# Side-chain swaps in a minibinder against a tetratricopeptide repeat protein

The target is a tetratricopeptide repeat protein from Nitrospirota.

Target sequence: MVQKSYEANLETALSYLKNDQRKDAVSTMKRALSQVPEDEKLPENLAYLKILFFCARFAIEDTDERIAYYYIKEGIKTKKFYADFLFLDIFLAKLQHRYGDMLSSIIAYLISIDLPDRDAYGYDFVNTDAINEVFTVYLPLAYNNTQNHAMILNVLNNTIEKVKEFSTGENVSKAYDIMRAMDFKSN

Starting binder sequence: MKRERDRDRDREREDEEQEEFLEVLEEKWEKFDKLSDEMSPSDKRDFLIDLVRKFIDMAEDEEDD

Structure prediction before any mutation:
């Protein structure tokens, strides 16, 4: 069985992370990304998606916002790991003060967190701590920094009703409980 | 004309813009309702996300002024 060079470098980078060797992990993951041929940057290539996701996380942590934006948008185009890439998108939009984009990505995150194929593709931003952070911190921040709150609340409430029609998952229920508990109001 | 009439026209225009927004939203929600029973969860997600992005963009465009 012939392993591709970027697959080997992905494994090596993940081993560096386990051993607390972040600088080596970042360097190796960037090399892995550079080795993925354009014709293999496909939604079904899970190694590519993992490499891209870690590169996006590292870029955010290193405050390389232009590169993070690029990697996040490339990830979202694949329509895989949606909730994980959307979480990064929310955080980057916050850093860049793009509150409308932040808000739409929060709602997209809500739509995505209980999809049936989530666990086959997902990474660590669909858990209780992440959901709590998004809906107790990021949602009010984004909402309070936009106007036309009546329109925004209408969109949010209608989206919740539609999501309830096809999802009864644990993560969506947590998000609803959080939003209900926070006396969330237009102002 | 009085400035009170100018304020009334501005408020009436804002009300009309909100009504147009709600009409577009209602039309798209009805389309979603009609199609949703035959969509996979991934298709529902993609449709809803596209819809939400458009509506937030519309709300922001009204804020730019």
């Amino acid at each position: 069985m012939v392993q591709k060079s970027y697959e080997a470098n992905l494994e090596t980078a993940l081993s560096y992370l386990k051993n607390d060797q972040r600088k080596d992990a970042v360097s190796t993951m960037k090399r892995a990304l550079s080795q993925v041929p354009e014709d293999e940057k496909l939604p079904e290539n899970l190694a590519y998606l993992k490499i891209l996701f870690f590169c996006a996380r590292f870029a955010i942590e290193d405050t390389d916002e232009r590169i993070a934006y690029y990697y996040i948008k490339e990830g979202i185009k694949t329509k895989k790991f949606y909730a994980d890439f959307l979480f990064l998108d929310i955080f980057l939009a916050k850093l860049q003060h793009r509150y409308g984009d932040m808000l739409s990505s929060i709602i997209a995150y809500l739509i995505s967190i209980d999809l049936p194929d989530r666990d086959a593709y997902g990474y660590d931003f669909v858990n209780t701590d992440a959901i709590n952070e998004v809906f107790t911190v990021y949602l009010p921040l984004a909402y309070n920094n936009t106007q036309n709150h009546a329109m925004i609340l209408n969109v949010l409430n209608n989206t919740i009703e539609k999501v309830k029609e096809f999802s009864t998952g644990e993560n969506v229920s947590k998000a609803y409980d959080i939003m209900r508990a926070m006396d969330f109001k237009s102002n | 004309m009085k400035r009170e009439r100018d304020r009334d026209r501005d408020r009436e225009r804002e009300d009309e813009e909100q009504e147009e927004f709600l009409e577009v939203l209602e039309e798209k929600w009805e389309k979603f309702d009609k199609l949703s029973d035959e969509m996979s969860p991934s298709d529902k997600r993609d449709f809803l996300i596209d819809l939400v992005r458009k509506f937030i963009d519309m709300a922001e465009d009204e804020e730019d002024d």

All structures and outcomes here come from computed predictions, not from measurements.

## Trial 1

Problem: Would S36K change how the starting binder holds the target?

Solution: No, predicted binding is essentially the same. Ser36, in the binder's first helix, has no steady contact. Lysine forms a salt bridge with target Glu165, but binder Leu25 loses target Val155, possibly offsetting it. The starting binder remains the working design.

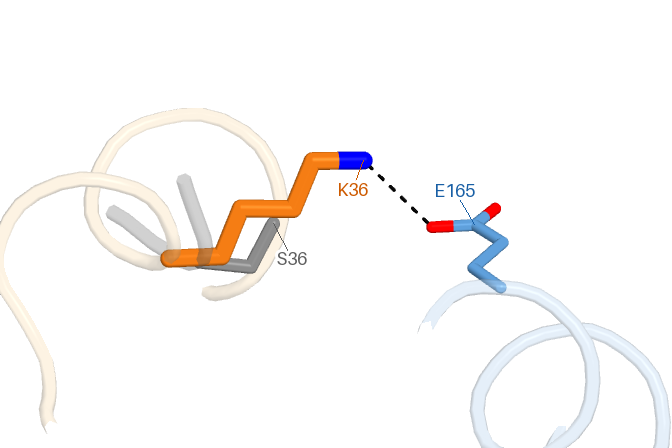
S36K beside target Glu165, with the old side chain gray, the new one orange and target residues blue. Here and below, any dashes link polar atoms that lie close in one sampled model; only those that persist from model to model count as bonds in the text.

## Trial 2

Problem: True or false: F32W+R45Y would outperform the working design.

Solution: False, it is predicted to underperform and is dropped. Tryptophan keeps binder Phe32's partners, target Lys162 and Phe166. In the binder's second helix, Arg45 hydrogen-bonds to the target's Lys79 backbone and lies against its Tyr82, Ile111, Ser112 and Leu115; tyrosine retains only Ile111 and Leu115. Either swap could be responsible.

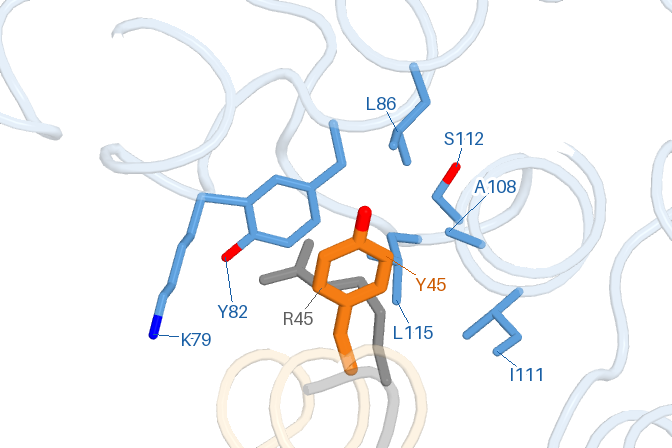
R45Y with target Lys79, Tyr82, Ile111, Ser112 and Leu115.

## Trial 3

Problem: Is L22F+V52L neutral for binding?

Solution: No, it is predicted to be highly detrimental and is discarded. Binder Leu22 only grazes target Asn154, while binder Val52 nestles among target Ile107, Val155 and Thr159. Leucine may crowd that spot, but the variant cannot be placed reliably, and neither swap is tested alone.

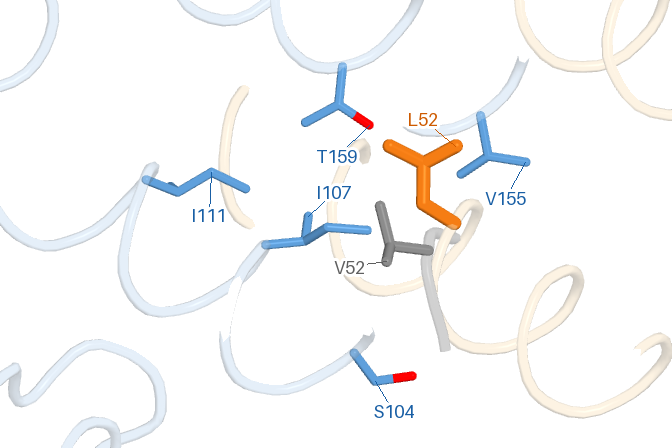
V52L with target Ile107, Val155 and Thr159.

## Trial 4

Problem: Does the E62L variant hold the target more tightly?

Solution: Seemingly not; its predicted grip stays similar. Glu62, in the binder's tail, just brushes target Asn148. Leucine finds a hydrophobic partner in target Met151, while binder Leu25 loses target Val155. The swap is not kept.

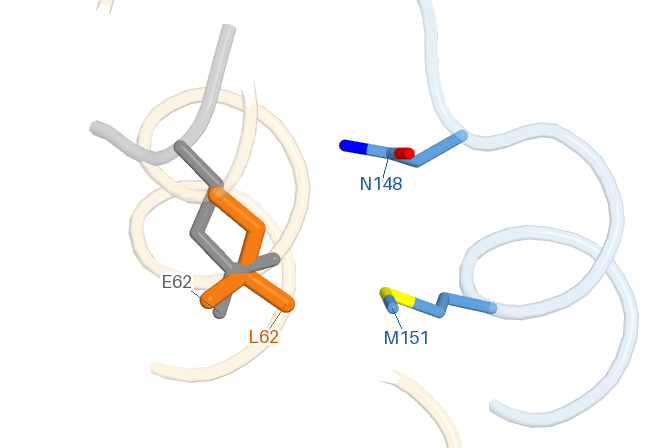
E62L with target Asn148 and Met151.

## Trial 5

Problem: Where does K44H stand relative to the working design?

Solution: Level in predicted binding, so lysine stays. Binder Lys44 rests against target Phe166, whereas histidine finds no lasting partner. Neighbouring binder Arg45 picks up Phe166, perhaps compensating, though it releases target Lys79, Tyr82 and Ser112.

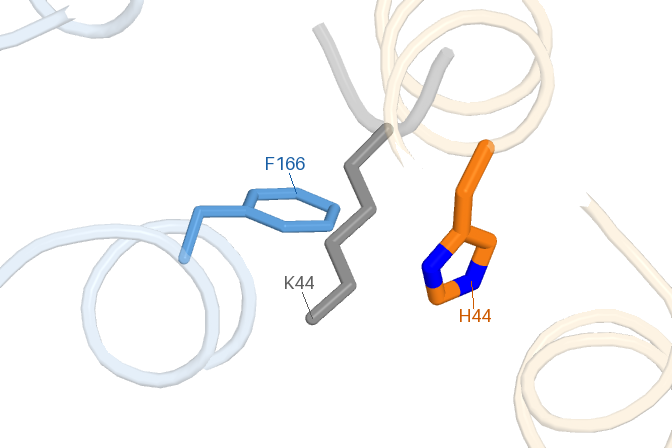
K44H with target Phe166.

## Trial 6

Problem: Does V52R sacrifice binding strength?

Solution: Yes, predicted strength falls, and valine stays. The variant has no dependable bound structure. Binder Val52's largely nonpolar seat among target Ile107, Val155 and Thr159 probably suits a compact side chain better than a long, charged one, consistent with trial 3.

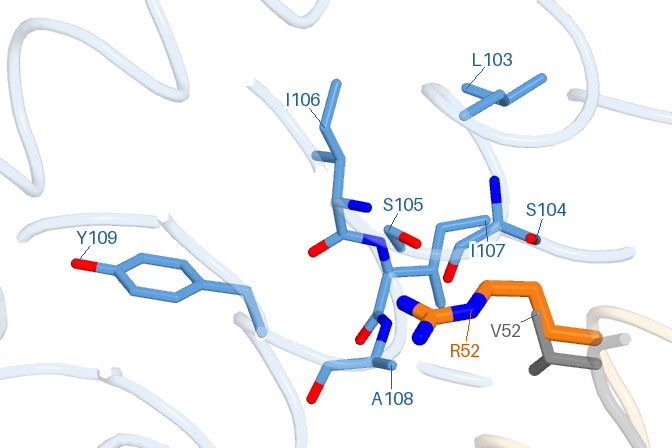
V52R laid onto the earlier design's pose, with target Ser104, Ile107 and Ala108.

## Trial 7

Problem: Would S42G+R45L make the binder hold the target any differently?

Solution: Yes, more weakly in the prediction, so both are dropped. Binder Ser42 has no steady contact to lose, but glycine can destabilize a helix, and leucine lacks binder Arg45's reach and hydrogen bonding. Either might matter; the variant's placement is too uncertain to tell.

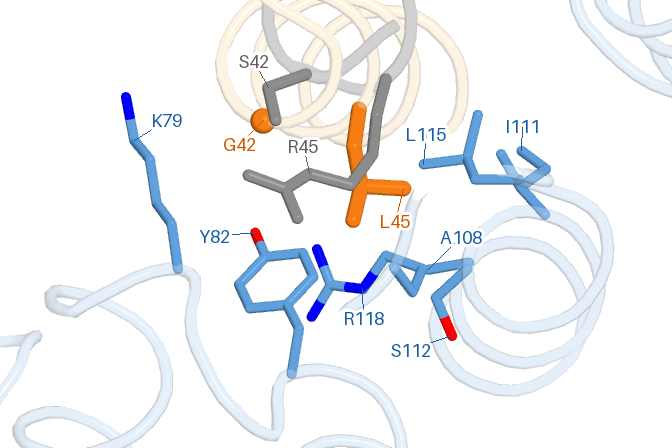
S42G+R45L with target Lys79, Tyr82, Ile111 and Leu115.

## Trial 8

Problem: True or false: W29K would bind better than the working design.

Solution: False, it is predicted to bind far worse and is discarded. Trp29, in the binder's first helix, lies against target Asn158 and Lys162. Lysine removes that broad ring and may be repelled by Lys162, although no reliable complex emerges to confirm this.

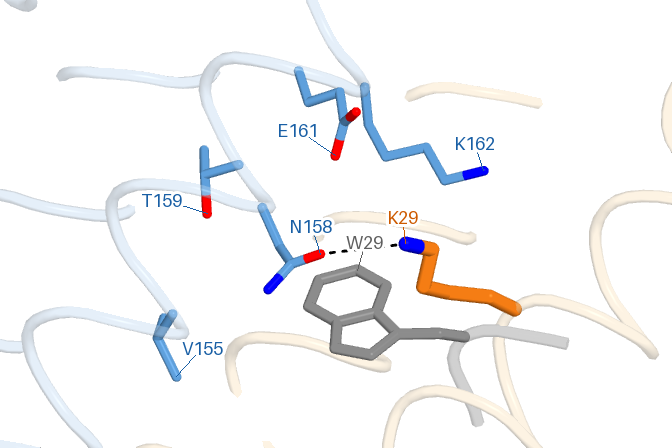
W29K with target Asn158, Thr159 and Lys162.

## Trial 9

Problem: Is W29F a neutral change for binding?

Solution: No, it brings a large predicted benefit and enters the working design. Phenylalanine keeps target Asn158 and Lys162 and adds target Thr159, though binder Leu48 loses target Ile111. Together with trial 8, this suggests that the site favors an aromatic ring, with the smaller one fitting the target helix better.

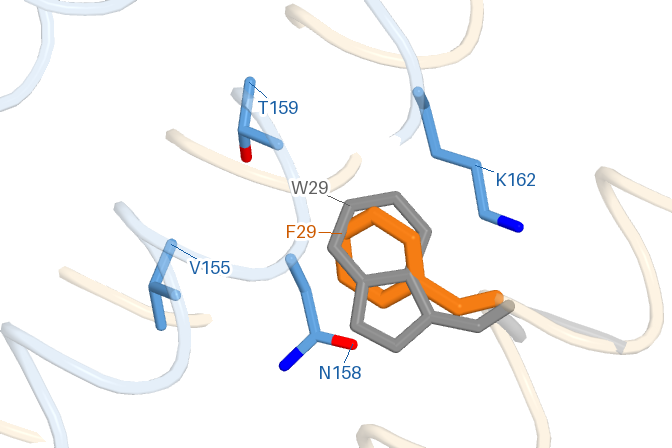
W29F with target Asn158, Thr159 and Lys162.

## Trial 10

Problem: Does E60Q give the binder a tighter hold?

Solution: Seemingly yes; predicted binding improves, and the swap is kept. Binder Glu60, at the end of the second helix, touches target Gly100. Glutamine instead meets target Thr146 and hydrogen-bonds to the target's Gln147 backbone. Unlike glutamate, its amide can donate a hydrogen bond, and shedding negative charge near target Asp101 may also help.

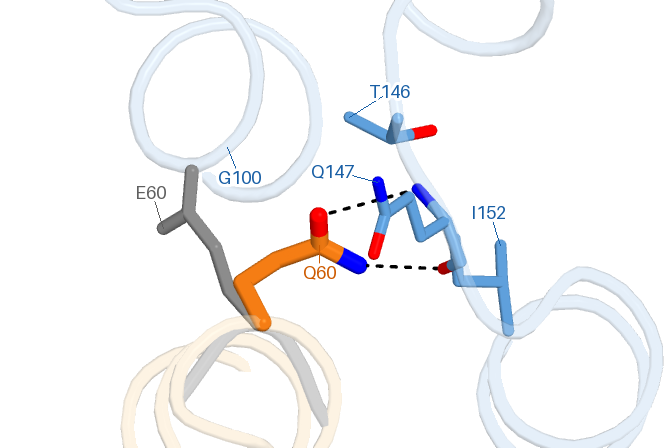
E60Q with target Gly100, Thr146 and Gln147.

## Trial 11

Problem: How does P41M compare with the working design?

Solution: The two are level in predicted binding, so proline stays. Binder Pro41 hardly reaches target Phe166. The longer methionine settles against that ring, but the added contact brings no evident advantage.

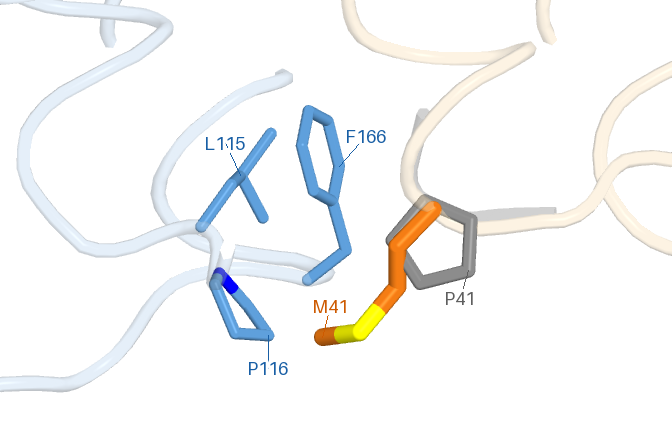
P41M with target Leu115, Pro116 and Phe166.

## Trial 12

Problem: Does Q18E+R45L cost binding strength?

Solution: Yes, computed binding weakens, and neither swap is kept. Binder residue 18 touches target Met151 either way. Binder Leu45 keeps arginine's current partners, target Ile111 and Leu115, and adds target Phe81. These contacts do not explain the loss, which could come from either swap.

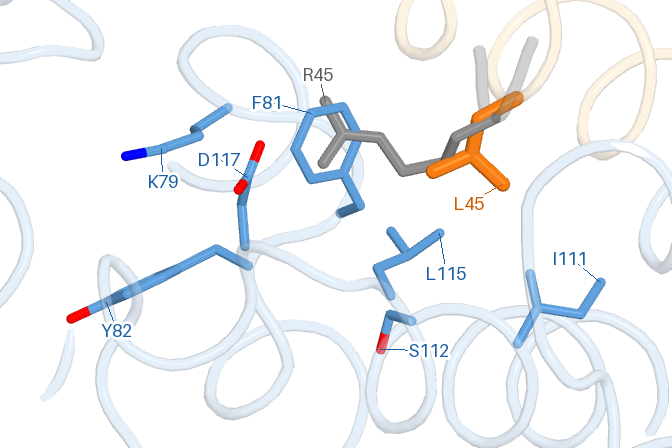
R45L with target Phe81, Ile111 and Leu115.

## Trial 13

Problem: Would the F32M variant bind differently from the working design?

Solution: Yes, it is expected to bind more weakly, so binder Phe32 stays. Both side chains touch target Lys162, and binder Leu25 and Leu48 even gain contacts, leaving the decline unexplained. A rigid phenyl ring may simply fit here better than flexible methionine.

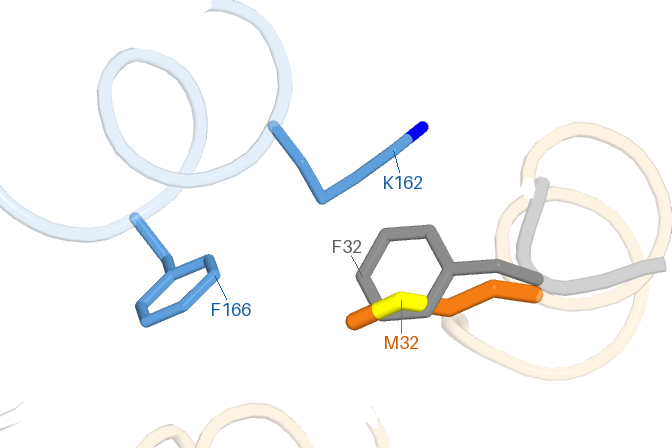
F32M with target Lys162 and Phe166.

## Trial 14

Problem: True or false: R45Y alone would outperform the working design.

Solution: False, it underperforms in the prediction and is dropped. Tyrosine keeps target Ile111 and Leu115 and adds target Pro116 and Phe166, so more contact need not mean a better design. Every variant replacing binder Arg45 fares worse, suggesting that its charge or flexible reach matters, though only this trial isolates the position.

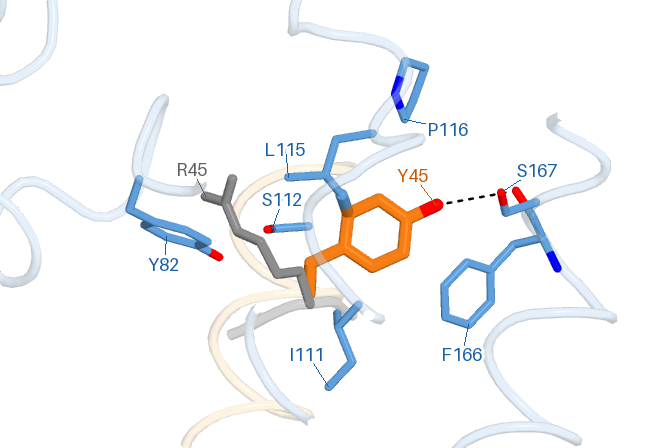
R45Y with target Ile111, Leu115, Pro116 and Phe166.

## Trial 15

Problem: Is L22Y+E62I neutral as far as binding goes?

Solution: No, it is predicted to be beneficial, and both swaps are carried forward. Binder Tyr22 keeps leucine's contact with target Asn154 and extends to target Met151. Where glutamate has no steady partner, binder Ile62 also meets Met151, and its backbone hydrogen-bonds to target Gln147 and Asn148. Enclosing the methionine and anchoring the tail may both help, but neither swap earns sole credit. Leucine at binder position 62 reaches Met151 without benefit in trial 4.

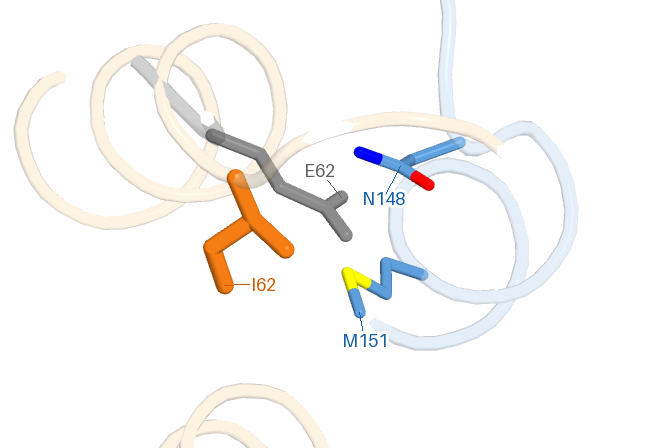
E62I with target Asn148 and Met151.

## Trial 16

Problem: Does the E14F variant grip the target more firmly?

Solution: Seemingly not; its modelled grip is similar, and the swap is left out. Glu14, in the binder's first helix, makes no lasting contact, while phenylalanine reaches target Met151. Several binder residues already surround that methionine, so another may add little.

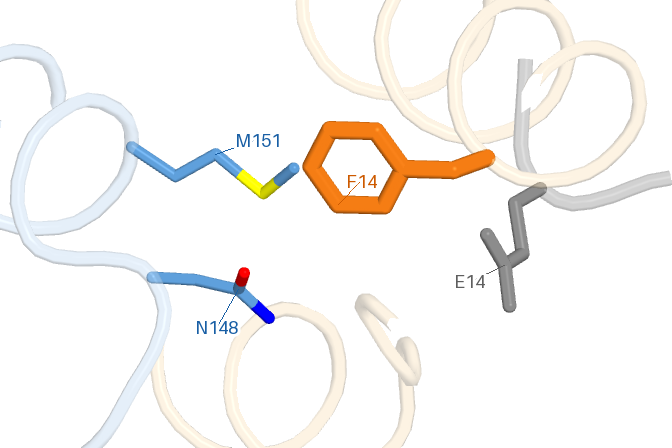
E14F with target Asn148 and Met151.

## Trial 17

Problem: Where does S36K stand when made in the current working design?

Solution: Level with it in predicted binding, so serine stays. Lysine again gives this otherwise idle position a salt bridge to target Glu165, now with no contact lost elsewhere. The bridge itself therefore seems worth little, perhaps because water competes for both charges.

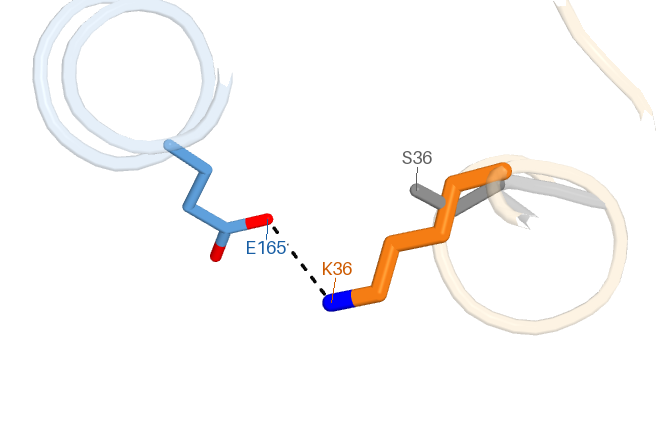
S36K with target Glu165.

## Trial 18

Problem: Does D46Q give up binding strength?

Solution: No, predicted strength is preserved, though without a gain the swap is not adopted. Binder Asp46 forms a salt bridge with target Lys79. Glutamine still touches Lys79 but trades the bridge for a hydrogen bond to target Tyr82, apparently an even exchange.

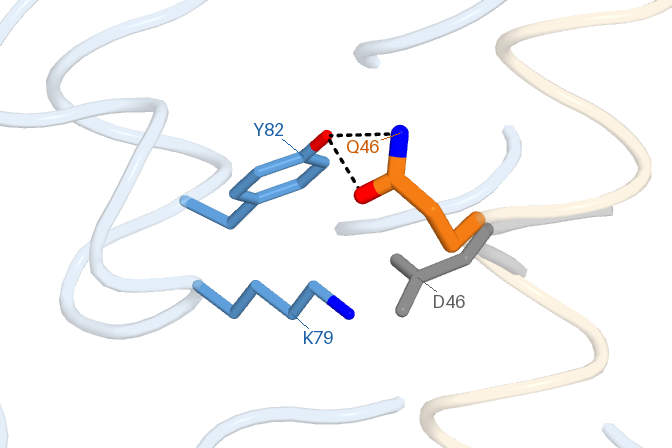
D46Q with target Lys79 and Tyr82.

## What this target wants from a binder

The best design is W29F+E60Q+L22Y+E62I. It is predicted to bind far better than the starting binder, through a confidently modelled interface.

Final binder sequence: MKRERDRDRDREREDEEQEEFYEVLEEKFEKFDKLSDEMSPSDKRDFLIDLVRKFIDMAQDIEDD

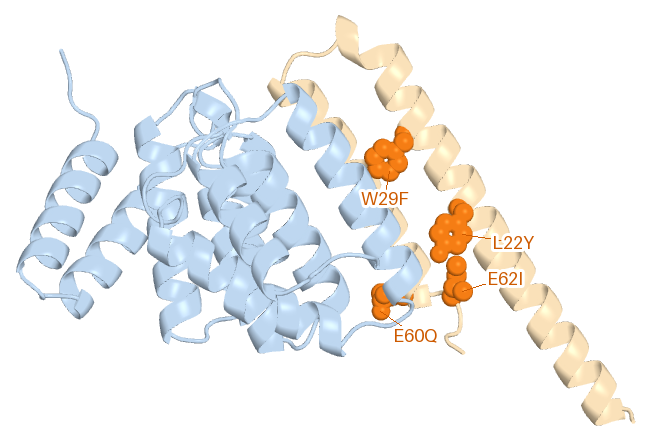
The final complex, with the target pale blue, the binder pale orange and side chains that differ from the start as orange spheres.

On the binder's first helix, the predictions favor phenylalanine at positions 29 and 32, both against target Lys162. At 29 it does far better than tryptophan, and at 32 better than methionine.

On the second helix, binder Leu48, Ile49, Val52 and Ile56 form a hydrophobic face. Of these only Val52 is varied, and the predictions favor keeping it compact and nonpolar. They also favor binder Arg45 beside target Ile111 and Leu115, and binder Gln60, a neutral hydrogen-bond donor, beside target Gln147. Binder Tyr22 and Ile62 are favored as a pair, joining binder Gln18, Phe21 and Ala59 around target Met151.

The predictions argue against lysine at binder position 29, arginine at 52, and replacing Arg45. They show little reward for a salt bridge from binder position 36 or extra hydrophobic contact from positions 14 and 41.